Interviewer: One leucine on a strand of this target, a bacterial DUF2185 domain-containing protein, lies beneath several side chains of our starting nanobody.

The target reads: MLNQIQIAGLPKPMDSWPFDQSPDCAVITLRQILDGTAAILEVSHDSDDHGWQFMTPGDPKEEDLVLICFSHLIELDSSLLELAQLEPGWIATRVSPGKPWRCEPNPDEAR

The nanobody starts as: EVQLVESGGGVVQPGGSLRLSCVASRISISLRIMAWYRQTPGNQRDWLATIDSDDYALYADSVKGRFTVSRDNAKNTVYLQMNSLRPEDTALYYCRDPLYKYWGQGTLVTVSS

Folding the sequences together gives this model.
Amino acid sequence: MLNQIQIAGLPKPMDSWPFDQSPDCAVITLRQILDGTAAILEVSHDSDDHGWQFMTPGDPKEEDLVLICFSHLIELDSSLLELAQLEPGWIATRVSPGKPWRCEPNPDEAR
Amino acid sequence: EVQLVESGGGVVQPGGSLRLSCVASRISISLRIMAWYRQTPGNQRDWLATIDSDDYALYADSVKGRFTVSRDNAKNTVYLQMNSLRPEDTALYYCRDPLYKYWGQGTLVTVSS
């Protein structure tokens, strides 16, 4: 099956995107993450809609919530590729950038 | 209790248009991110469109250029304008507040000849 026709014409992007939502899917983050004043330290993957949220710990104001497409968020922080296998219904946290992610079932998805 | 109530579904010919409404109660949508999903039997709900409090919107590739999400904060209502409808758009359509995990009950859209 290593046919020259398939190999010669195929761009890389299909094989390089490891998440369960498309690169164009809307994800939720914070203005302060997009402007670089806060780091992504908390990532949730929703079991109901398979959505993704990229946050910093604390009590963000609703007015700070913003949308970005998934691929553009990954361009801002490629370490997030480590979380491609984060299951729906799970949350990942880390103490600071460059530290390991701790993944666990998201308690906010309990009844 | 918080409720999201979708309406505006119905039967339409291919190429037709519908406008769905989602009226929220017991919450204000003015600072919220709101989304539309759809579901066919036996499948997971598919994301269609999301709009933030500044009216910035993103769309799934399958509906880009045909569907438009909007909001009217004075009516506490989110809309989905669906144009150029196709048989594969037949589904139960849901409004959602994805951060606070609310779903509506759904409104059925059937696109058939």
């Amino acid at each position: 099956m290593l046919n020259q026709i398939q190999i010669a014409g195929l761009p890389k992007p299909m094989d390089s995107w490891p998440f369960d939502q498309s690169p164009d899917c809307a994800v939720i983050t914070l203005r302060q993450i997009l402007d670089g004043t806060a780091a992504i330290l908390e990532v949730s993957h929703d079991s109901d809609d398979h959505g993704w949220q990229f946050m910093t710990p604390g009590d963000p104001k609703e007015e700070d919530l913003v949308l970005i497409c998934f691929s553009h968020l990954i361009e801002l922080d490629s370490s997030l590729l480590e979380l491609a296998q984060l299951e729906p219904g799970w949350i990942a946290t880390r103490v600071s950038p460059g530290k390991p992610w701790r993944c666990e079932p998201n308690p906010d998805e309990a009844r | 209790e918080v409720q999201l109530v979708e309406s505006g579904g119905g039967v339409v010919q291919p190429g037709g248009s519908l406008r769905l409404s989602c009226v929220a109660s017991r919450i204000s949508i003015s600072l919220r991110i709101m989304a539309w999903y759809r579901q066919t039997p036996g499948n997971q709900r598919d994301w269609l469109a999301t709009i933030d409090s500044d009216d910035y919107a993103l769309y799934a590739d399958s509906v880009k250029g045909r569907f438009t999400v909007s909001r009217d904060n004075a009516k506490n209502t989110v809309y989905l304008q669906m144009n150029s409808l196709r048989p594969e758009d037949t589904a139960l359509y849901y409004c959602r507040d994805p951060l606070y995990k609310y779903w509506g009950q759904g409104t059925l859209v059937t696109v058939s000849s």

What surrounds that leucine?

Designer: Target Leu67 shares a hydrophobic patch with Ala26, Ile28 and Leu65, bordered by acidic Asp46, Asp48, Asp49, Glu62 and Glu63. Numbering is sequential along each chain, with no antibody scheme. Every structure and binding verdict here is computed, not measured. Each design edits the reference, meaning the best binder so far.

Interviewer: What would you expect lysine 101 to glutamine, in CDR3, to do to binding?

Designer: Probably weaken it. Lys101 forms a salt bridge with target Asp46, whereas neutral glutamine only rests against target Asp48. The acidic edge seems to favor a positive charge here.

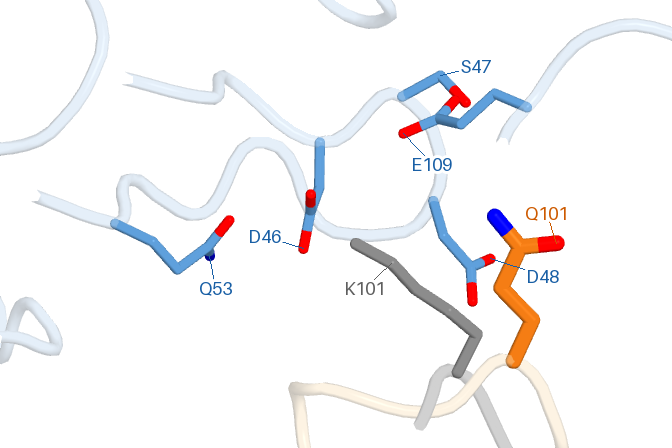
Lysine 101 to glutamine near target Asp46 and Asp48, with the old side chain gray, the new one orange and target residues blue. Dashes in these pictures mark polar contacts in a single prediction; some don't hold up in repeat predictions, and the text doesn't count them.

Interviewer: Does proline 98 to aspartate, also in CDR3, improve binding, or is it a liability?

Designer: It's a severe predicted liability. Pro98 sits against target Ile28; with aspartate, no reliable pose emerges. A carboxylate plausibly suits neither that hydrophobic neighbor nor the nearby acids.

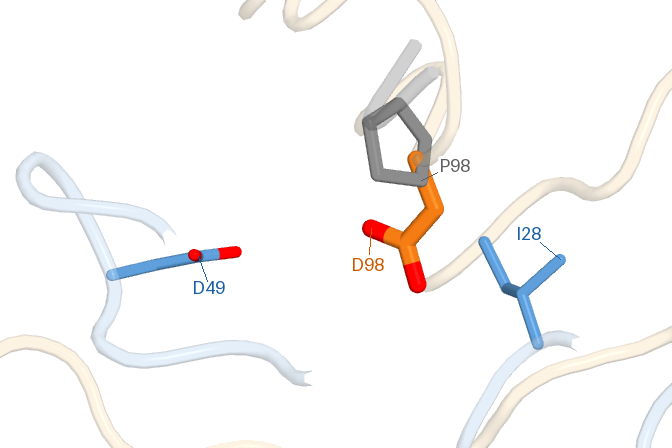
Proline 98 to aspartate, with target Ile28 and Asp49.

Interviewer: Is proline 98 to arginine an improvement?

Designer: No, a large predicted regression. Arginine keeps the target Ile28 contact, bridges to target Asp46 and hydrogen-bonds to the backbone of target Trp52. But binder Arg96 loses Asp46, and binder Trp103 loses target Asp48. Perhaps proline's rigid ring shapes the loop.

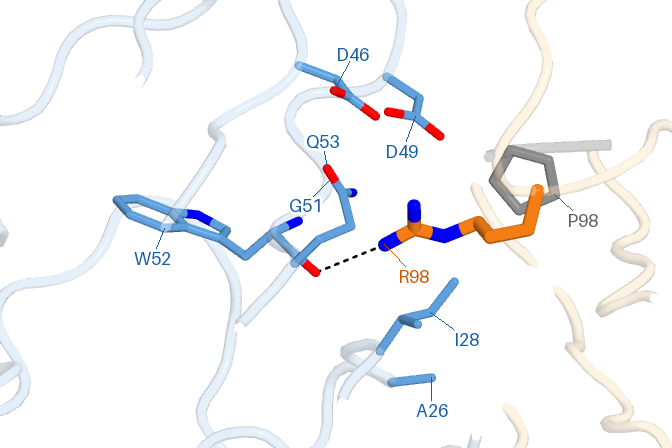
Proline 98 to arginine, with target Ile28, Asp46 and Trp52.

Interviewer: Does leucine 58 to aspartate, in CDR2, leave binding intact?

Designer: No, it's predicted to impair it badly. Leu58 covers target Ala26, Ile68 and Cys69, and the aspartate design has no dependable pose. Burying a charge against that nonpolar surface is probably costly.

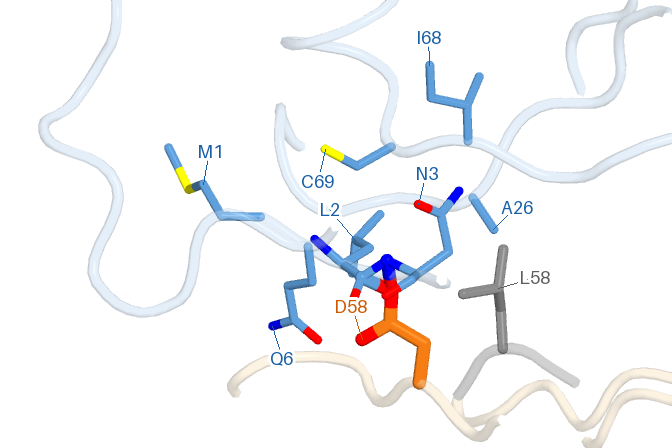
Leucine 58 to aspartate, with target Ala26, Ile68 and Cys69.

Interviewer: Is proline 98 to alanine harmful or helpful?

Designer: Very harmful, in the prediction. Alanine only grazes target Ile28 and Asp46, and binder Arg96 and Trp103 lose contacts along the acidic edge. No charge is added, so the missing ring itself seems to matter.

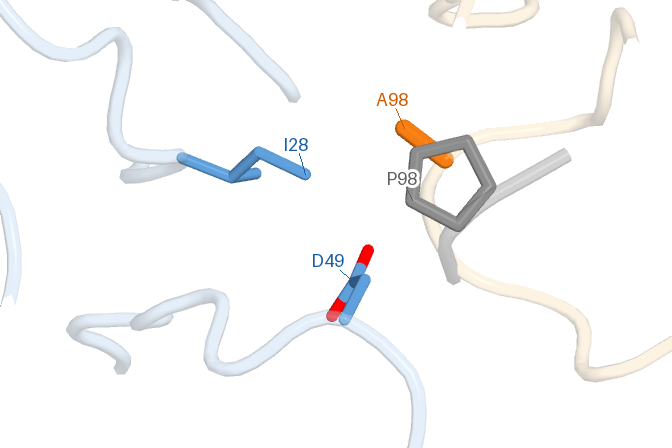
Proline 98 to alanine, with target Ile28 and Asp49.

Interviewer: How would you categorise serine 53 to lysine, in CDR2?

Designer: Affinity-enhancing, as modelled, and it enters the reference. Serine has no consistent target contact. Lysine lies along target Glu63 and hydrogen-bonds to its backbone, which apparently outweighs sitting near the like charge of target Arg31.

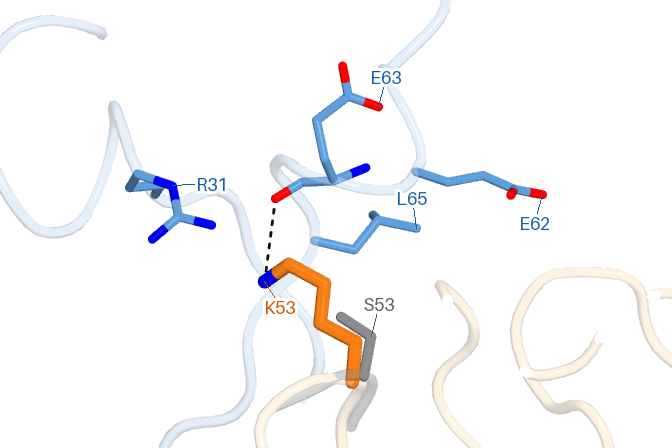
Serine 53 to lysine, with target Arg31 and Glu63.

Interviewer: What should threonine 50 to valine, in CDR2, do?

Designer: Probably weaken binding greatly. Threonine touches target Ala26 and Leu67; valine keeps only Leu67, and binder Arg96 and Tyr100 also lose some packing. Swapping a hydroxyl for a methyl is a small change, and the contacts don't fully explain the drop.

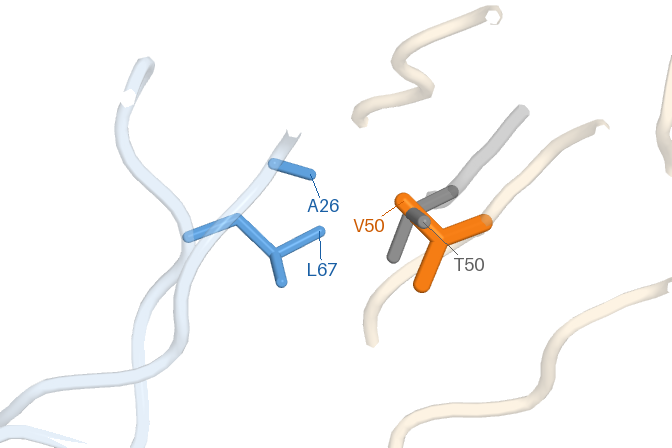
Threonine 50 to valine, with target Ala26 and Leu67.

Interviewer: Is aspartate 52 to leucine, in the same loop, a gain or a liability?

Designer: A major predicted liability. Asp52 rests on target Leu67, but the leucine design adopts a different pose, with the new side chain against target Leu81. A hydrophobic neighbor evidently doesn't guarantee that a hydrophobic replacement fits.

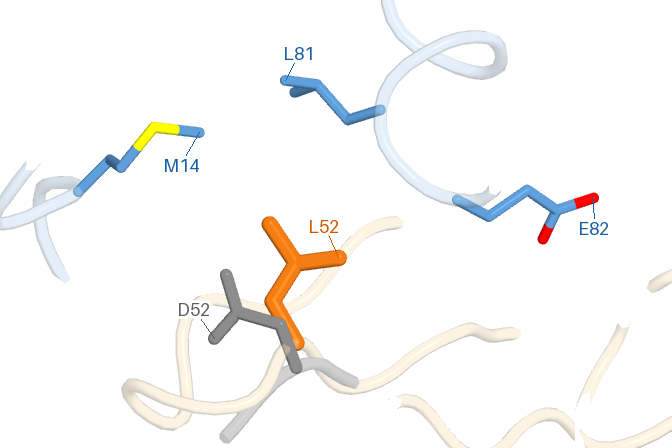
Aspartate 52 to leucine, the old binder laid onto the new pose, with target Met14, Leu81 and Glu82.

Interviewer: Does isoleucine 33 to tryptophan, in CDR1, represent an improvement?

Designer: No, a steep computed regression. Ile33 nestles among target Ile28, Leu65, Val66 and Leu67. With tryptophan the binder can't be placed with confidence, probably because the ring is too bulky.

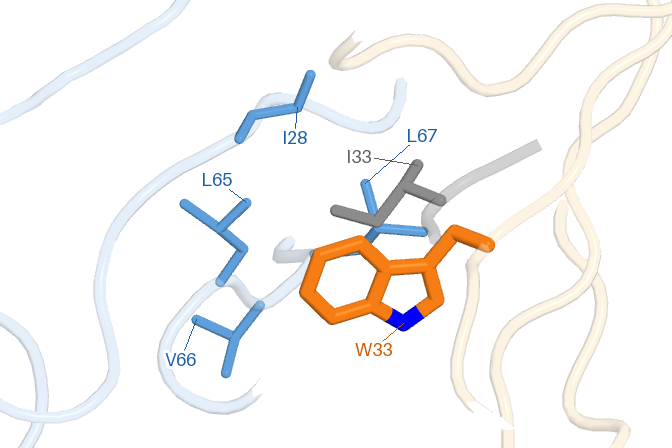
Isoleucine 33 to tryptophan, with target Ile28, Leu65, Val66 and Leu67.

Interviewer: Does binding survive lysine 53 to tryptophan?

Designer: It's predicted to suffer heavily. Tryptophan still touches target Glu63 but lacks lysine's backbone hydrogen bond, and binder Arg32 loses its salt bridge to target Glu62. A slender, flexible side chain seems to fit better.

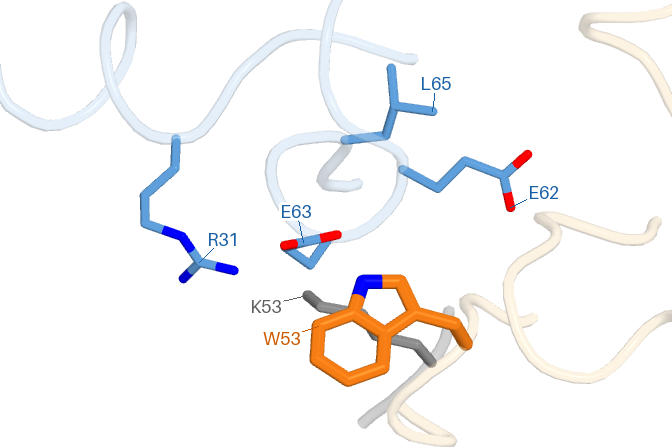
Lysine 53 to tryptophan, with target Glu62 and Glu63.

Interviewer: Is leucine 99 to threonine, in CDR3, harmful or helpful?

Designer: Neither, going by the prediction, so the reference stands. Both residues touch target Leu65. Binder Lys101 gains a bridge to target Glu109 and binder Thr50 loses target Ala26, with no clear net effect.

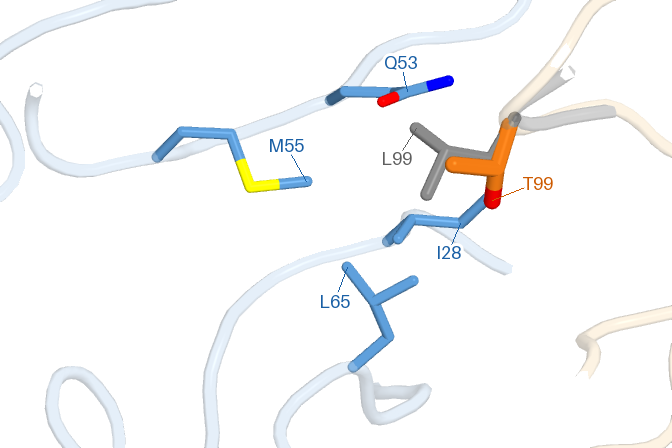
Leucine 99 to threonine, with target Ile28 and Leu65.

Interviewer: Which category fits arginine 96 to alanine, in CDR3?

Designer: Affinity-neutral, as computed, and not kept. Arginine bridges to target Asp46 and Asp49, while alanine makes no lasting contact. A new bridge from binder Lys64 to target Asp24 may compensate. So lost Arg96 contacts alone probably don't explain the earlier setbacks.

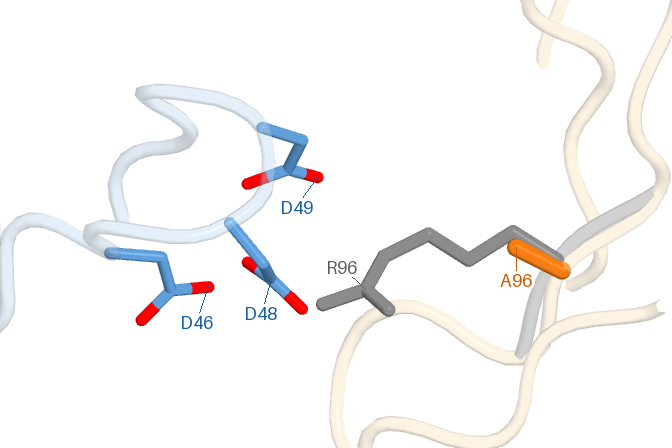
Arginine 96 to alanine, with target Asp46, Asp48 and Asp49.

Interviewer: What do you expect from lysine 53 to arginine?

Designer: Probably weaker binding. Arginine repeats lysine's contacts with target Glu63 and its closeness to target Arg31. Elsewhere, binder contacts are both gained and lost, leaving no clear explanation.

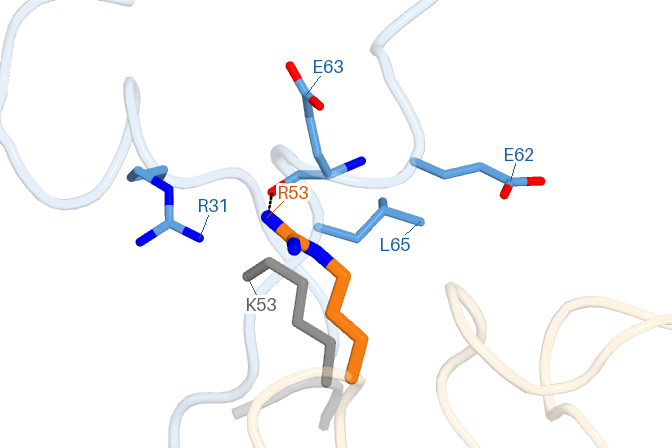
Lysine 53 to arginine, with target Arg31 and Glu63.

Interviewer: Does threonine 50 to glutamate improve binding or hinder it?

Designer: Neither; it's predicted to be neutral, and threonine stays. Glutamate keeps both target Ala26 and Leu67, and binder Asp52 gains a hydrogen bond to Leu67's backbone. Set beside valine, this suggests a polar group is useful here.

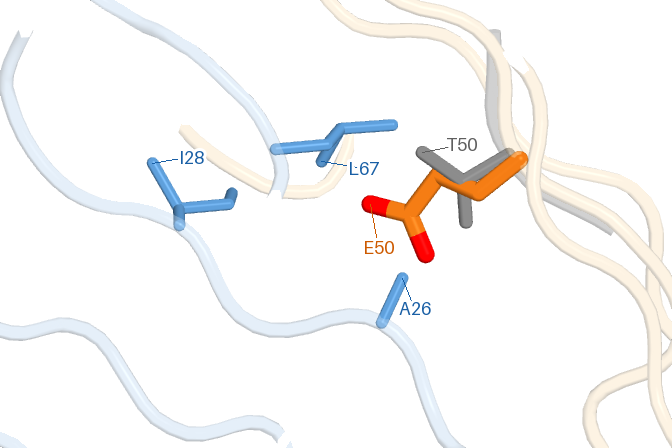
Threonine 50 to glutamate, with target Ala26 and Leu67.

Interviewer: Is proline 98 to lysine a step forward?

Designer: No, a large predicted step back. Lysine retains target Ile28 and bridges to target Asp49, but binder Arg96 and Trp103 lose contacts, as with arginine. A new charge pair apparently can't replace proline's shape.

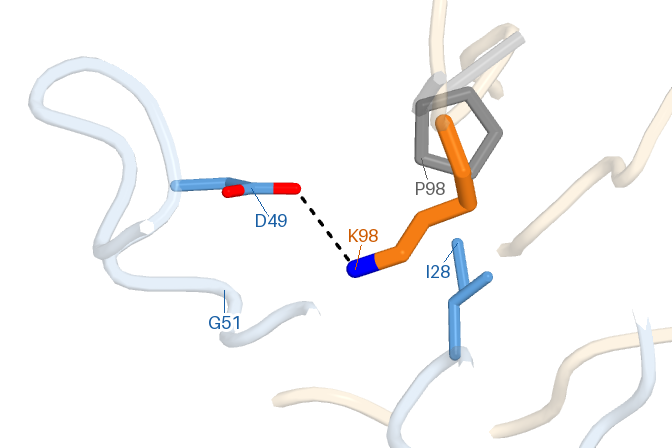
Proline 98 to lysine, with target Ile28 and Asp49.

Interviewer: Does leucine 99 to isoleucine leave binding intact?

Designer: Yes, and it improves predicted binding, joining Lys53 in the reference. Isoleucine keeps target Leu65 and adds target Ile28, so its branching may suit the patch better. Binder Thr50 loses target Ala26 here too, so that loss alone can't explain the valine result.

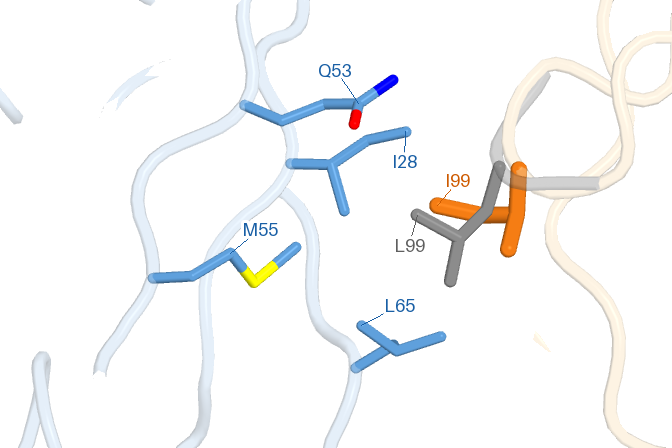
Leucine 99 to isoleucine, with target Ile28 and Leu65.

Interviewer: Does isoleucine 33 to serine hurt or help?

Designer: It hurts greatly, as modelled. Isoleucine contacts target Ile28, Leu65 and Leu67, whereas serine just brushes Leu67. It probably leaves a gap, which new polar contacts from binder Arg96 and Trp103 to target Asp48 don't offset.

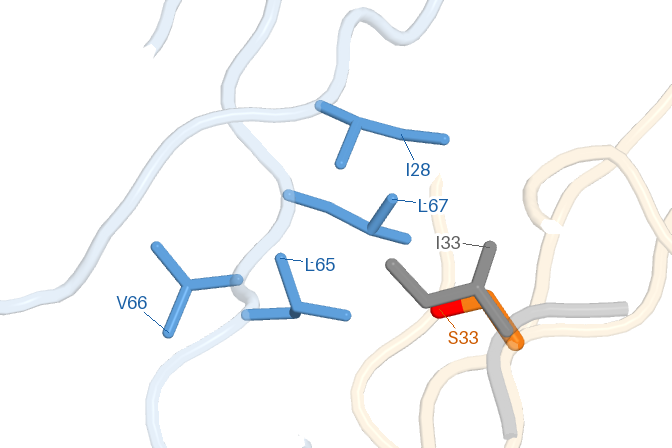
Isoleucine 33 to serine, with target Ile28, Leu65 and Leu67.

Interviewer: How do you classify lysine 101 to asparagine?

Designer: Strongly affinity-reducing, by prediction. The salt bridge to target Asp46 dwindles to a faint touch. Asparagine is uncharged like glutamine, and shorter still, so both charge and reach probably count.

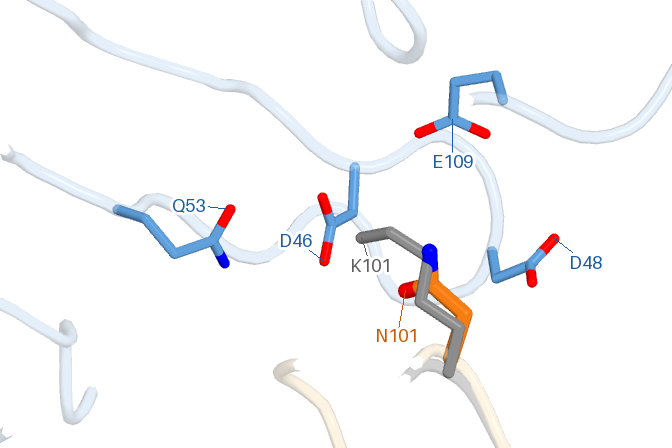
Lysine 101 to asparagine, with target Asp46 and Asp48.

Interviewer: What would isoleucine 99 to phenylalanine do?

Designer: Probably little, so isoleucine stays. The ring keeps target Ile28 and Leu65 and reaches target Gln53, Met55 and Pro60, but binder Tyr100 loses its hydrogen bond to target Glu62. Wider contact brings no clear predicted gain.

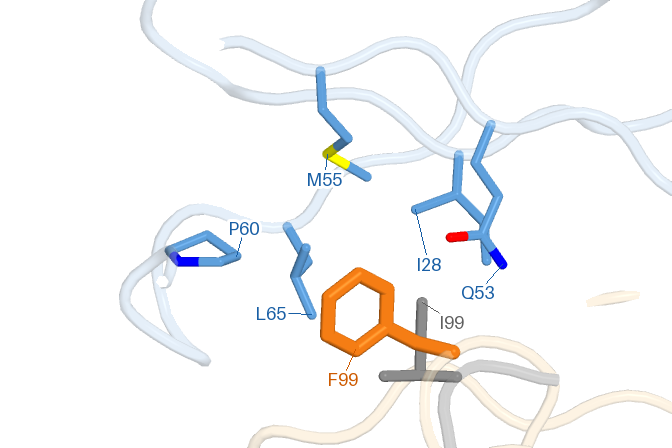
Isoleucine 99 to phenylalanine, with target Ile28, Gln53, Met55, Pro60 and Leu65.

Interviewer: Which design comes out best?

Designer: The one combining serine 53 to lysine with leucine 99 to isoleucine. It has a confidently modelled interface and is predicted to bind far better than the start.

Its sequence is: EVQLVESGGGVVQPGGSLRLSCVASRISISLRIMAWYRQTPGNQRDWLATIDKDDYALYADSVKGRFTVSRDNAKNTVYLQMNSLRPEDTALYYCRDPIYKYWGQGTLVTVSS

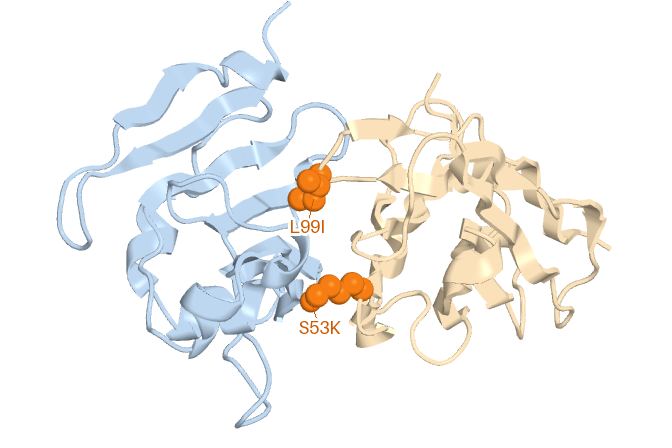
The final complex, target pale blue and binder pale orange, with side chains that differ from the start as orange spheres.

Interviewer: What does this target want from a binder?

Designer: The predictions favor closely fitted nonpolar side chains over the central patch: binder Ile33 on target Ile28, Leu65 and Leu67, binder Leu58 on target Ala26, Ile68 and Cys69, and binder Pro98 on target Ile28. Binder position 99 is more forgiving, with isoleucine preferred.

At the rim, they favor binder Lys101 against target Asp46 and binder Lys53 along target Glu63. Binder Arg32 and Tyr100 meet target Glu62, though neither is tested by an edit, and binder Arg96 appears replaceable.

On the binder, the predictions argue against replacing Pro98, putting tryptophan or serine at 33, burying an acid at 58, removing the charge at 101, or swapping Lys53 for arginine or tryptophan. They also favor keeping positions 50 and 52 polar, even beside the target's hydrophobic Leu67.